User: A histidine gives the HPt domain its name, and one lies in the helical site that this nanobody is modelled against. The target is a bacterial HPt domain-containing protein, possibly just one domain of it.

The target sequence is MDFKHLANELGVGEDIFIELVDSWINSTGEDIVTLESVRDASDINKAVDYAHKIKGASFQLGFNEIAEVAKSVEIRARSGSIEGLAAALGELRTKRVEIMEFRKNFPTHA

The starting nanobody is QVQLVETGGGLVQPGGSLRLSCTASGFTIRGKLATWYRQAPGKQRELVAVIRAGDGRTNYTDSVRGRFTISRDNTKNMVYLQMNSLKPEDTAVYYCNVGFLDSWGQGTQVTVSS

The predicted pose of the binder on its target:
Amino acid sequence: MDFKHLANELGVGEDIFIELVDSWINSTGEDIVTLESVRDASDINKAVDYAHKIKGASFQLGFNEIAEVAKSVEIRARSGSIEGLAAALGELRTKRVEIMEFRKNFPTHA
Amino acid sequence: QVQLVETGGGLVQPGGSLRLSCTASGFTIRGKLATWYRQAPGKQRELVAVIRAGDGRTNYTDSVRGRFTISRDNTKNMVYLQMNSLKPEDTAVYYCNVGFLDSWGQGTQVTVSS
């Protein structure tokens, strides 16, 4: 993960990019908790909506691997299935922690 | 229902000023990062300014620093963008977003032309 490169790709300074990363960490954490509440197909629209949200936010910052995991959840949910949701949530939690560790170790000027 | 509505755009001469407003409903902005973006025809949407609604800390892209000021009113659940010393290259549709919401408003058109 290279925040300098991703900030440049987004056309922003590194100080702005880390603000976006901090916001993404918070938002995605809340969205993962919401997705964990999905127990069966009766909550399928929640799975679609929140997977779509994580996907969009992740693509926006260039977190493409994370976005692809969320996209796979969204696609399965749109077809009526939450099969694989628990595994995908585990992967999303792991990748979120990786972003948090990289953020923690990223040099700042403020 | 979660919604963001941008207002305050218009046609203005170079050197002029406009104040954009973003009304958030269905959620509270407090504790979230609020952002203004802009998109000119045929170009990618670009970030302009950010504010942490909780403490009011701001940041800006270099192209607008010193000319634009982002602010918020937590009581009214609103985000603002004061744009001064406007240039033709500021011409775009301006959008706000808060907390990486998936829904975008219609935006508000800003046109800077003589």

How should I read the results?

Expert: Every structure and binding effect here is computed, and none is an experimental measurement. Numbering runs sequentially along each chain, without an antibody scheme. Each step is compared with the working design, the best so far.

User: What does phenylalanine 100 to isoleucine do, in the nanobody's CDR3?

Expert: Computed binding goes down sharply. Phe100 rests against the target's Leu20, Ser23, Trp24, Ala57, Gln60 and Leu61, while the Ile100 variant cannot be placed reliably. A smaller, branched side chain probably cannot fill this largely hydrophobic pocket.

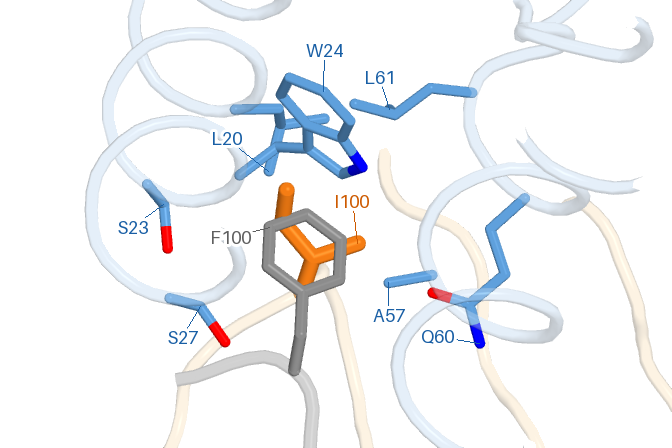
Phenylalanine 100 (gray) to isoleucine (orange), with target residues in blue, including Leu20, Trp24 and Leu61. Here and below, any dashes link polar atoms that lie close in one sampled model; a bond that most other predictions lack is treated as absent in the text.

User: And leucine 33 to glycine, in CDR1?

Expert: The predicted effect is strongly negative. Leu33 covers the target's Glu19, Leu20 and Ser23. Glycine leaves no side chain to do that, which may be why no dependable binding arrangement emerges.

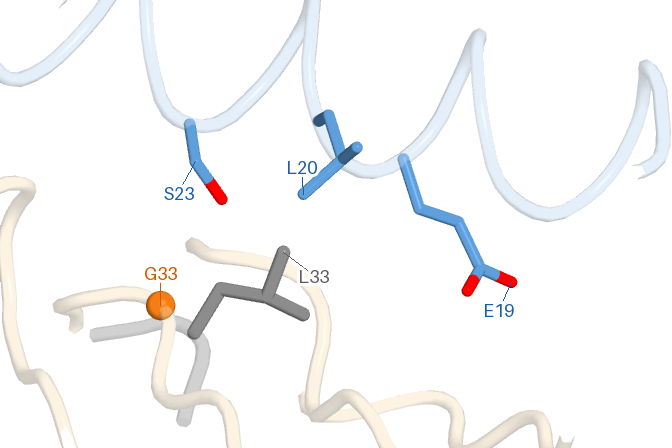
Leucine 33 to glycine, with the target's Glu19, Leu20 and Ser23.

User: What about phenylalanine 100 to tryptophan?

Expert: Computed binding goes up greatly, and this becomes the working design. Trp100 keeps all the pocket contacts and adds a hydrogen bond to the target's Ser23. The indole offers a broader surface and an NH donor, both likely contributors. The nanobody's Arg52 also settles against the target's Glu19.

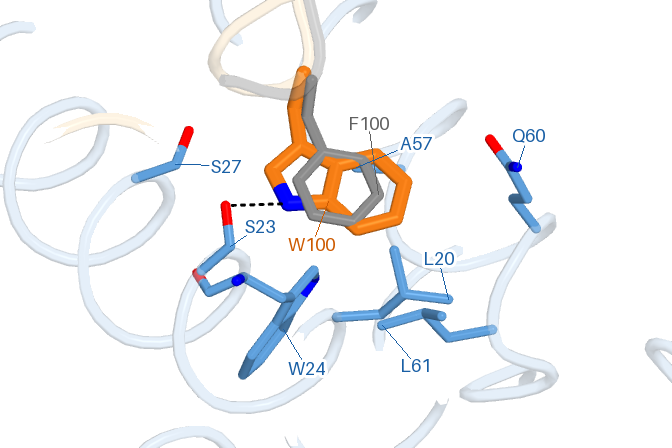
Phenylalanine 100 to tryptophan, with target residues including Leu20, Ser23 and Trp24.

User: How does leucine 33 to lysine fare?

Expert: It is predicted to be very harmful. Leucine's contacts give way to an uncertain placement. Although the target's Glu19 offers an opposite charge, lysine is presumably a poor cover for hydrophobic Leu20.

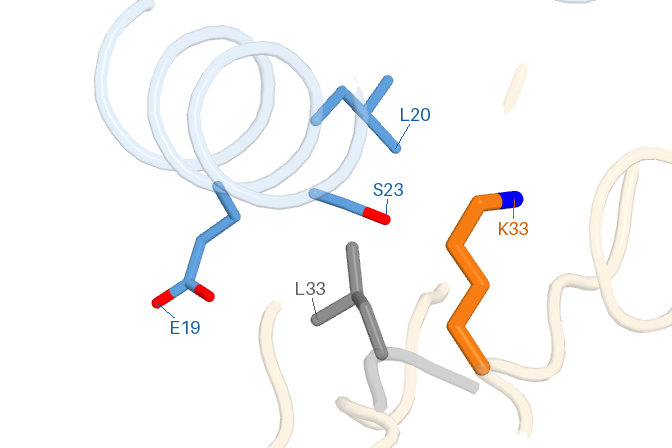
Leucine 33 to lysine, beside the target's Glu19, Leu20 and Ser23.

User: What happens with leucine 101 to tyrosine plus aspartate 102 to glutamine, in CDR3?

Expert: The predicted effect is positive, and both join the working design. Leu101 only grazes the target's Lys53, whereas Tyr101 lies against it, as a ring can along lysine's carbon chain. Asp102 touches the target's His52 and Lys53; Gln102 keeps only His52. Neither substitution can be credited alone.

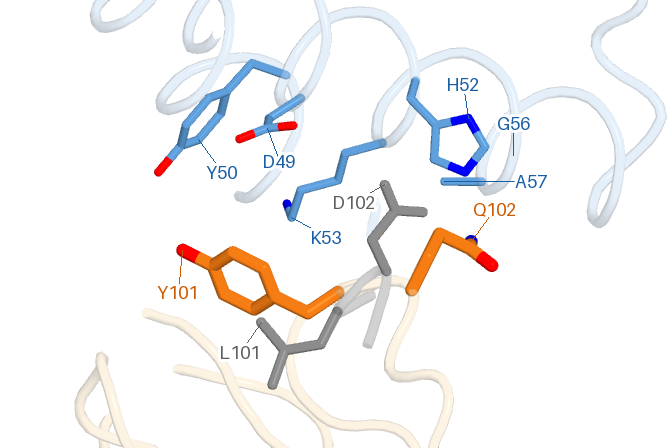
Leucine 101 to tyrosine and aspartate 102 to glutamine, with target residues including His52 and Lys53.

User: And arginine 52 to serine, in CDR2?

Expert: Computed binding goes down a long way. Arg52 forms a salt bridge with the target's Glu19, but short, neutral serine hardly reaches Glu19 or Ile16. The nanobody shifts, making some new contacts but losing others, including its Lys32 bridge to the target's Glu30. Arginine may help hold the orientation.

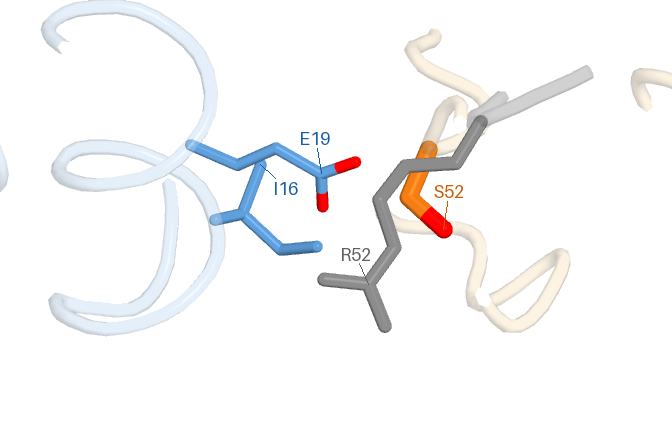
Arginine 52 to serine near the target's Ile16 and Glu19, with the old binder laid onto the new pose.

User: What of leucine 33 to isoleucine with asparagine 59 to glutamine, in CDR2?

Expert: The pair is predicted to be very harmful. Ile33 keeps the target's Glu19 and Leu20 but loses Ser23. The longer Gln59 still touches the target's Ile16, but its hydrogen bond moves from Asp15 to the Gly13 backbone. The nanobody also loses its Lys32 bridge and Tyr37's hydrogen bond to the target's Gln60. This step cannot divide the blame.

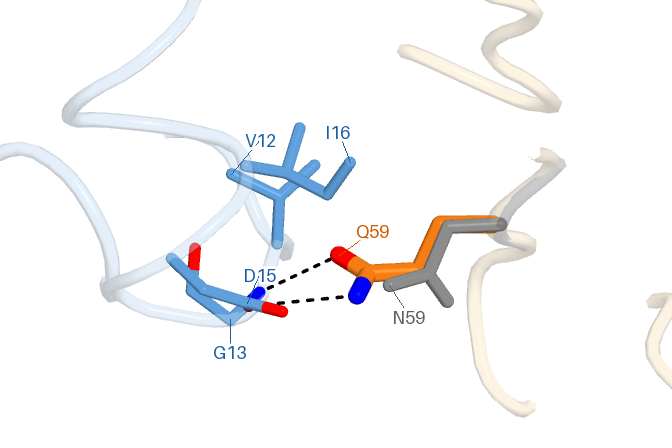
Asparagine 59 to glutamine near the target's Gly13, Asp15 and Ile16, with the old binder laid onto the new pose.

User: And asparagine 59 to glutamine with tyrosine 101 to lysine?

Expert: The predicted effect is strongly negative. Gln59 switches partners as before, and Lys101 replaces ring packing on the target's Lys53 with a backbone hydrogen bond. The nanobody moves, and despite new bonds from Trp100, it loses those of Lys32 and Tyr37. Repulsion between the lysines is plausible, but neither substitution is isolated.

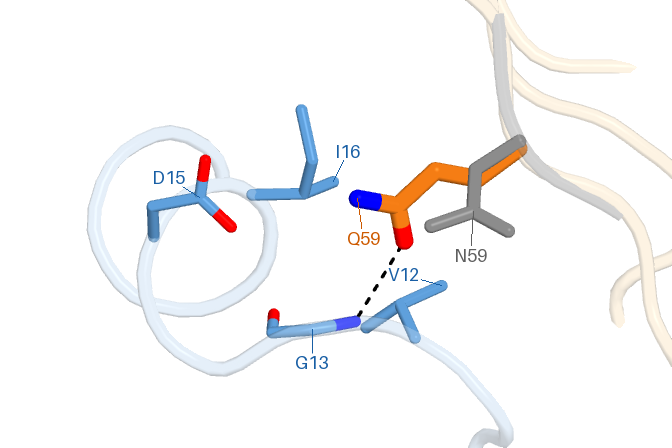
Asparagine 59 to glutamine beside the target's Val12, Gly13, Asp15 and Ile16, with the old binder overlaid on the new pose.

User: What does lysine 32 to arginine do, in CDR1?

Expert: It is predicted to be harmless, with no clear gain, so Lys32 stays. Both form a salt bridge with the target's Glu30, suggesting that either positive side chain serves.

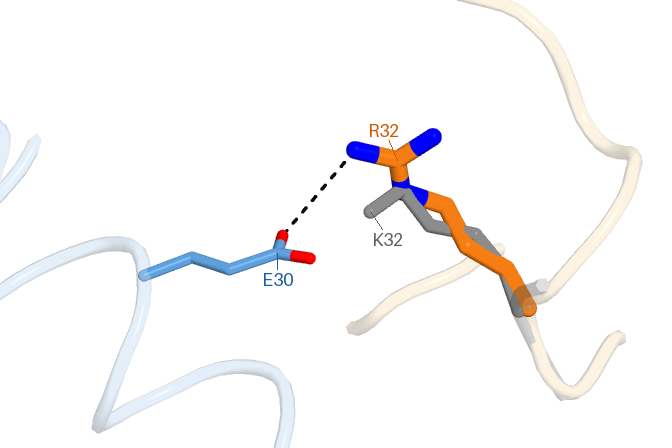
Lysine 32 to arginine, with the target's Glu30.

User: How about glycine 99 to leucine, in CDR3?

Expert: Computed binding goes down steeply. The Gly99 backbone hydrogen-bonds to the target's Ser27 and Lys53, while Leu99 yields no trustworthy complex. This close approach probably needs glycine's small size or backbone freedom.

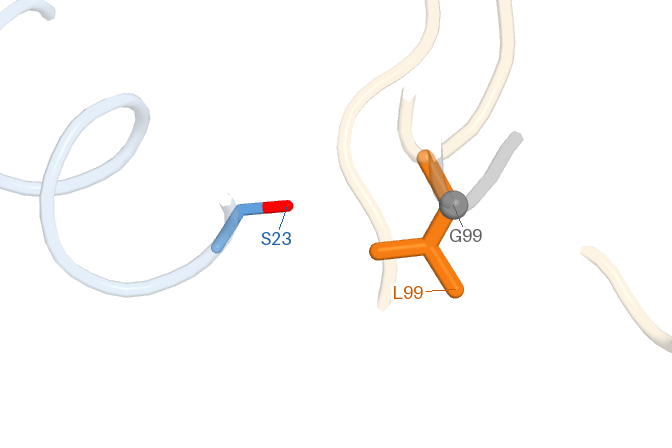
Glycine 99 to leucine, with the target's Ser23.

User: And threonine 35 to asparagine, in CDR1?

Expert: The predicted effect is negative. Both residues merely brush the target's Leu20, so the contacts do not explain the drop.

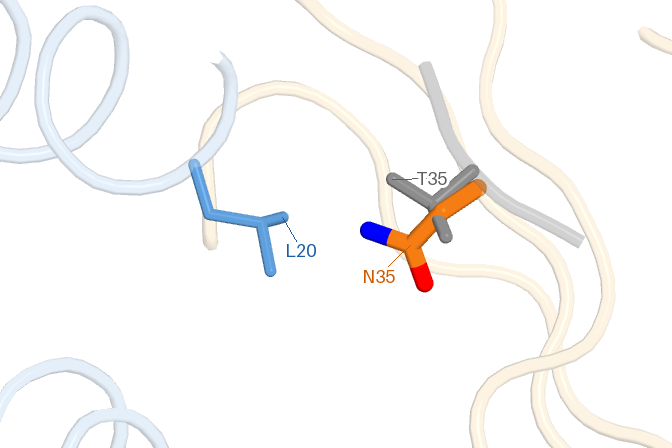
Threonine 35 to asparagine, near the target's Leu20.

User: What comes of leucine 33 to tryptophan?

Expert: It is predicted to be highly harmful. Trp33 keeps the target's Glu19 and Leu20 and trades Ser23 for Ile16. The nanobody's Arg57 gains bridges to the target's Asp15 and Glu19, but the Lys32 bridge breaks and framework Leu47 leaves the target's Ile16 and Leu20. The bulky ring seems to disturb the surrounding fit.

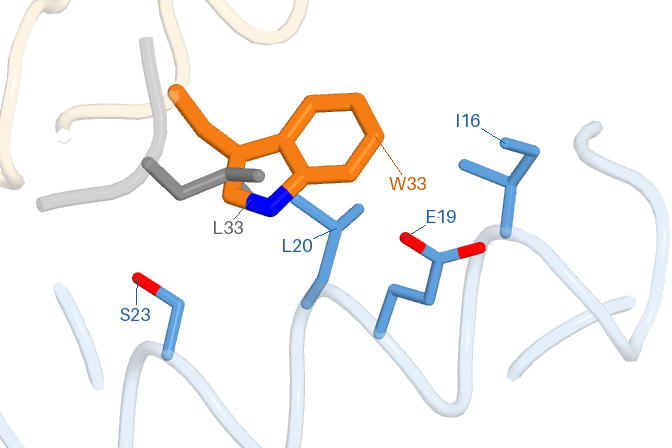
Leucine 33 to tryptophan, with the target's Ile16, Glu19, Leu20 and Ser23.

User: And tryptophan 100 to leucine?

Expert: Computed binding goes down heavily. Trp100's pocket contacts and hydrogen bond give way to an unreliable placement. As with isoleucine, hydrophobicity without a broad ring appears insufficient.

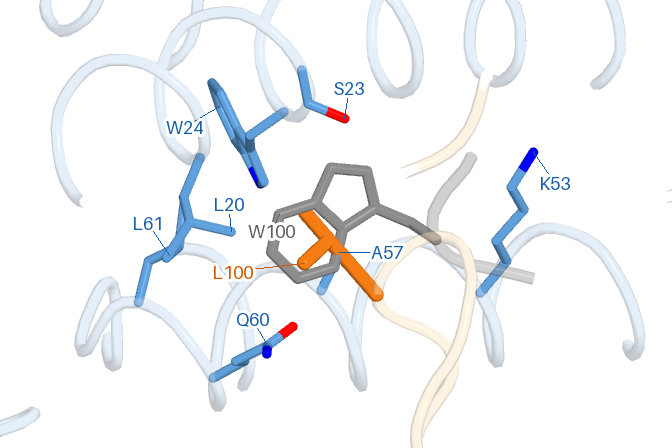
Tryptophan 100 to leucine, with target residues including Leu20, Trp24 and Leu61.

User: What about leucine 33 to isoleucine alone?

Expert: The predicted effect is strongly negative, even without the change at position 59. Ile33 keeps the target's Glu19 and Ser23 but loses Leu20, and the nanobody's Leu47 loses the target's Ile16. Isoleucine matches leucine in size but branches nearer the backbone, so shape seems to matter.

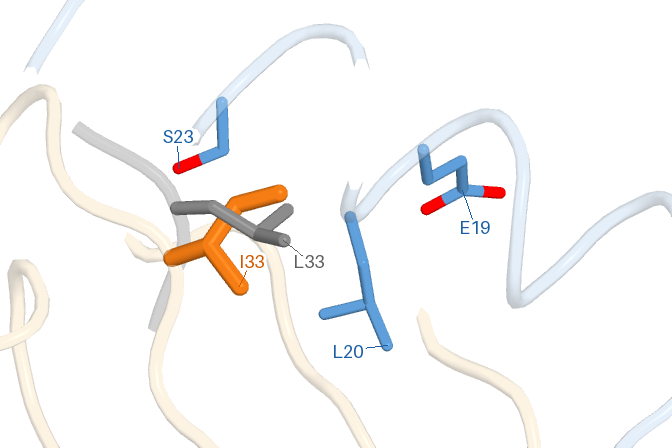
Leucine 33 to isoleucine, against the target's Glu19, Leu20 and Ser23.

User: How does tryptophan 100 to tyrosine fare?

Expert: It is predicted to be very harmful. Unlike Trp100, Tyr100 finds no dependable position on the target. Since phenylalanine does occupy the pocket, the added hydroxyl may be poorly tolerated among its nonpolar residues.

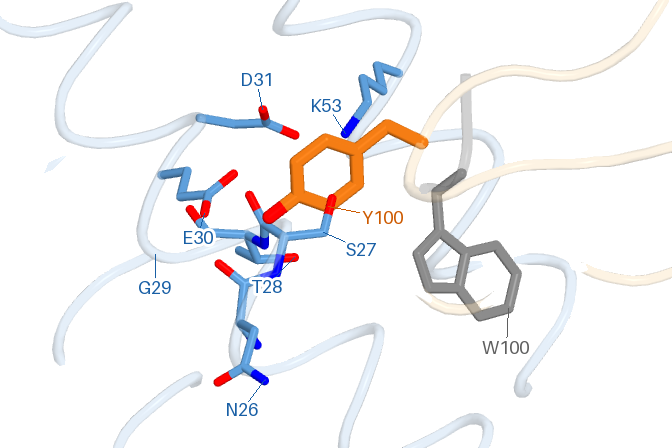
Tryptophan 100 to tyrosine, with the variant laid onto the earlier design's pose and target residues including Ser27, Glu30 and Lys53.

User: And glutamine 102 to leucine?

Expert: Computed binding goes down. Gln102 leans on the target's His52, whereas Leu102 makes no lasting contact, although Trp100 now reaches the target's Ser27. The area around the histidine seems to suit a polar side chain.

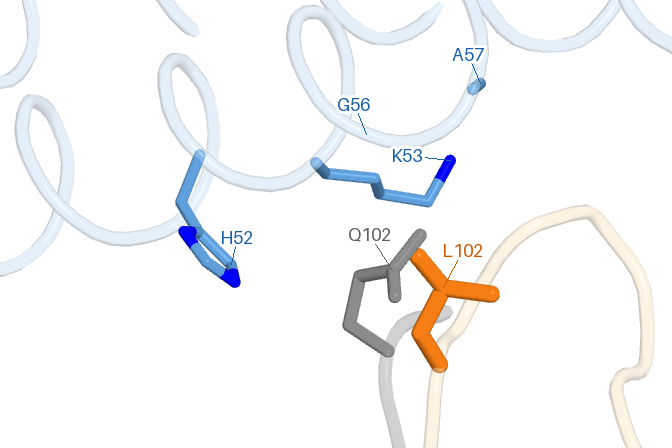
Glutamine 102 to leucine, with the target's His52, Lys53, Gly56 and Ala57.

User: What does leucine 33 to methionine do?

Expert: The predicted effect is negative, though milder than for the other replacements here. Met33 keeps all of leucine's contacts, but the nanobody loses Arg52's bridge to the target's Glu19 and Gly99's bond to the target's Ser27. Flexible methionine may only approximate leucine's shape.

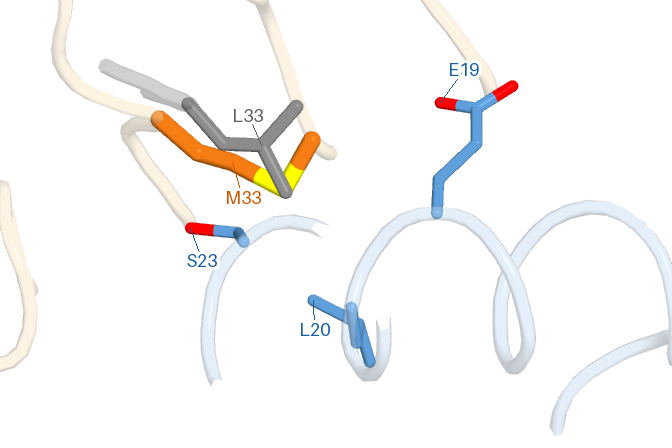
Leucine 33 to methionine, with the target's Glu19, Leu20 and Ser23.

User: And asparagine 97 to glutamine, in CDR3?

Expert: It is predicted to be helpful and joins the working design. Asn97 has no stable contact, while Gln97, one carbon longer, hydrogen-bonds to the target's Gln60. On the target, Trp100 gains Ser27 and Gln102 gains Lys53 and Gly56, while Leu33 loses Glu19 and Gly99 loses Ser27. The extra reach probably accounts for the gain.

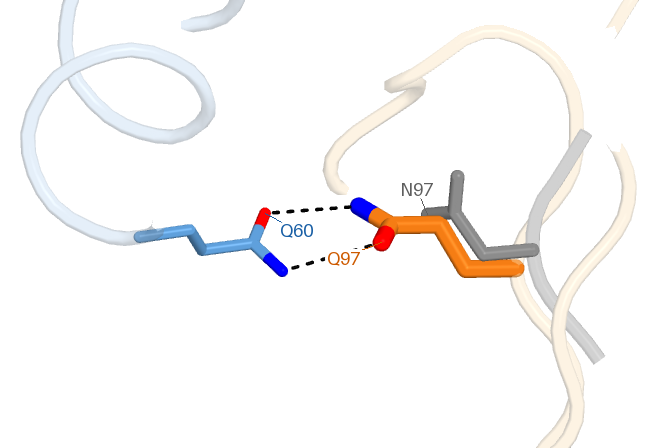
Asparagine 97 to glutamine, with the target's Gln60.

User: Which design comes out best?

Expert: The one carrying Gln97, Trp100, Tyr101 and Gln102. Its computed binding is far above the starting nanobody's, and its interface is modelled with confidence.

Its sequence is QVQLVETGGGLVQPGGSLRLSCTASGFTIRGKLATWYRQAPGKQRELVAVIRAGDGRTNYTDSVRGRFTISRDNTKNMVYLQMNSLKPEDTAVYYCQVGWYQSWGQGTQVTVSS

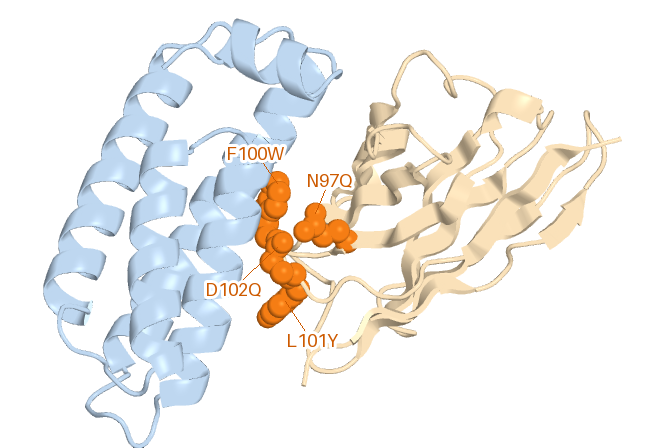
The whole final complex, with the target pale blue, the binder pale orange and side chains that differ from the start as orange spheres.

User: What does this target want from a binder?

Expert: The predictions favor tryptophan at nanobody position 100, filling the pocket around the target's Leu20, Trp24, Ala57 and Leu61 and hydrogen-bonding to Ser23. They favor leucine at 33 over the target's Leu20, and glycine at 99 for a close backbone approach. Framework Leu47 covers the target's Val12, Ile16 and Leu20.

Around that core, they favor a positive charge at nanobody position 32 for the target's Glu30, and Tyr37, Gln97 and Gln102 as hydrogen-bond partners for the target's Gln60. Tyr101 and Gln102, favored as a pair, cover the target's Lys53 and His52. Arg52 is preferred to serine, although its bridge is not evident in the final model, and Thr35 to asparagine.

They argue against aliphatic residues or tyrosine at 100, leucine at 99 or 102, and every replacement tried at 33. Glutamine at 59 is suspect, but appears only alongside other substitutions.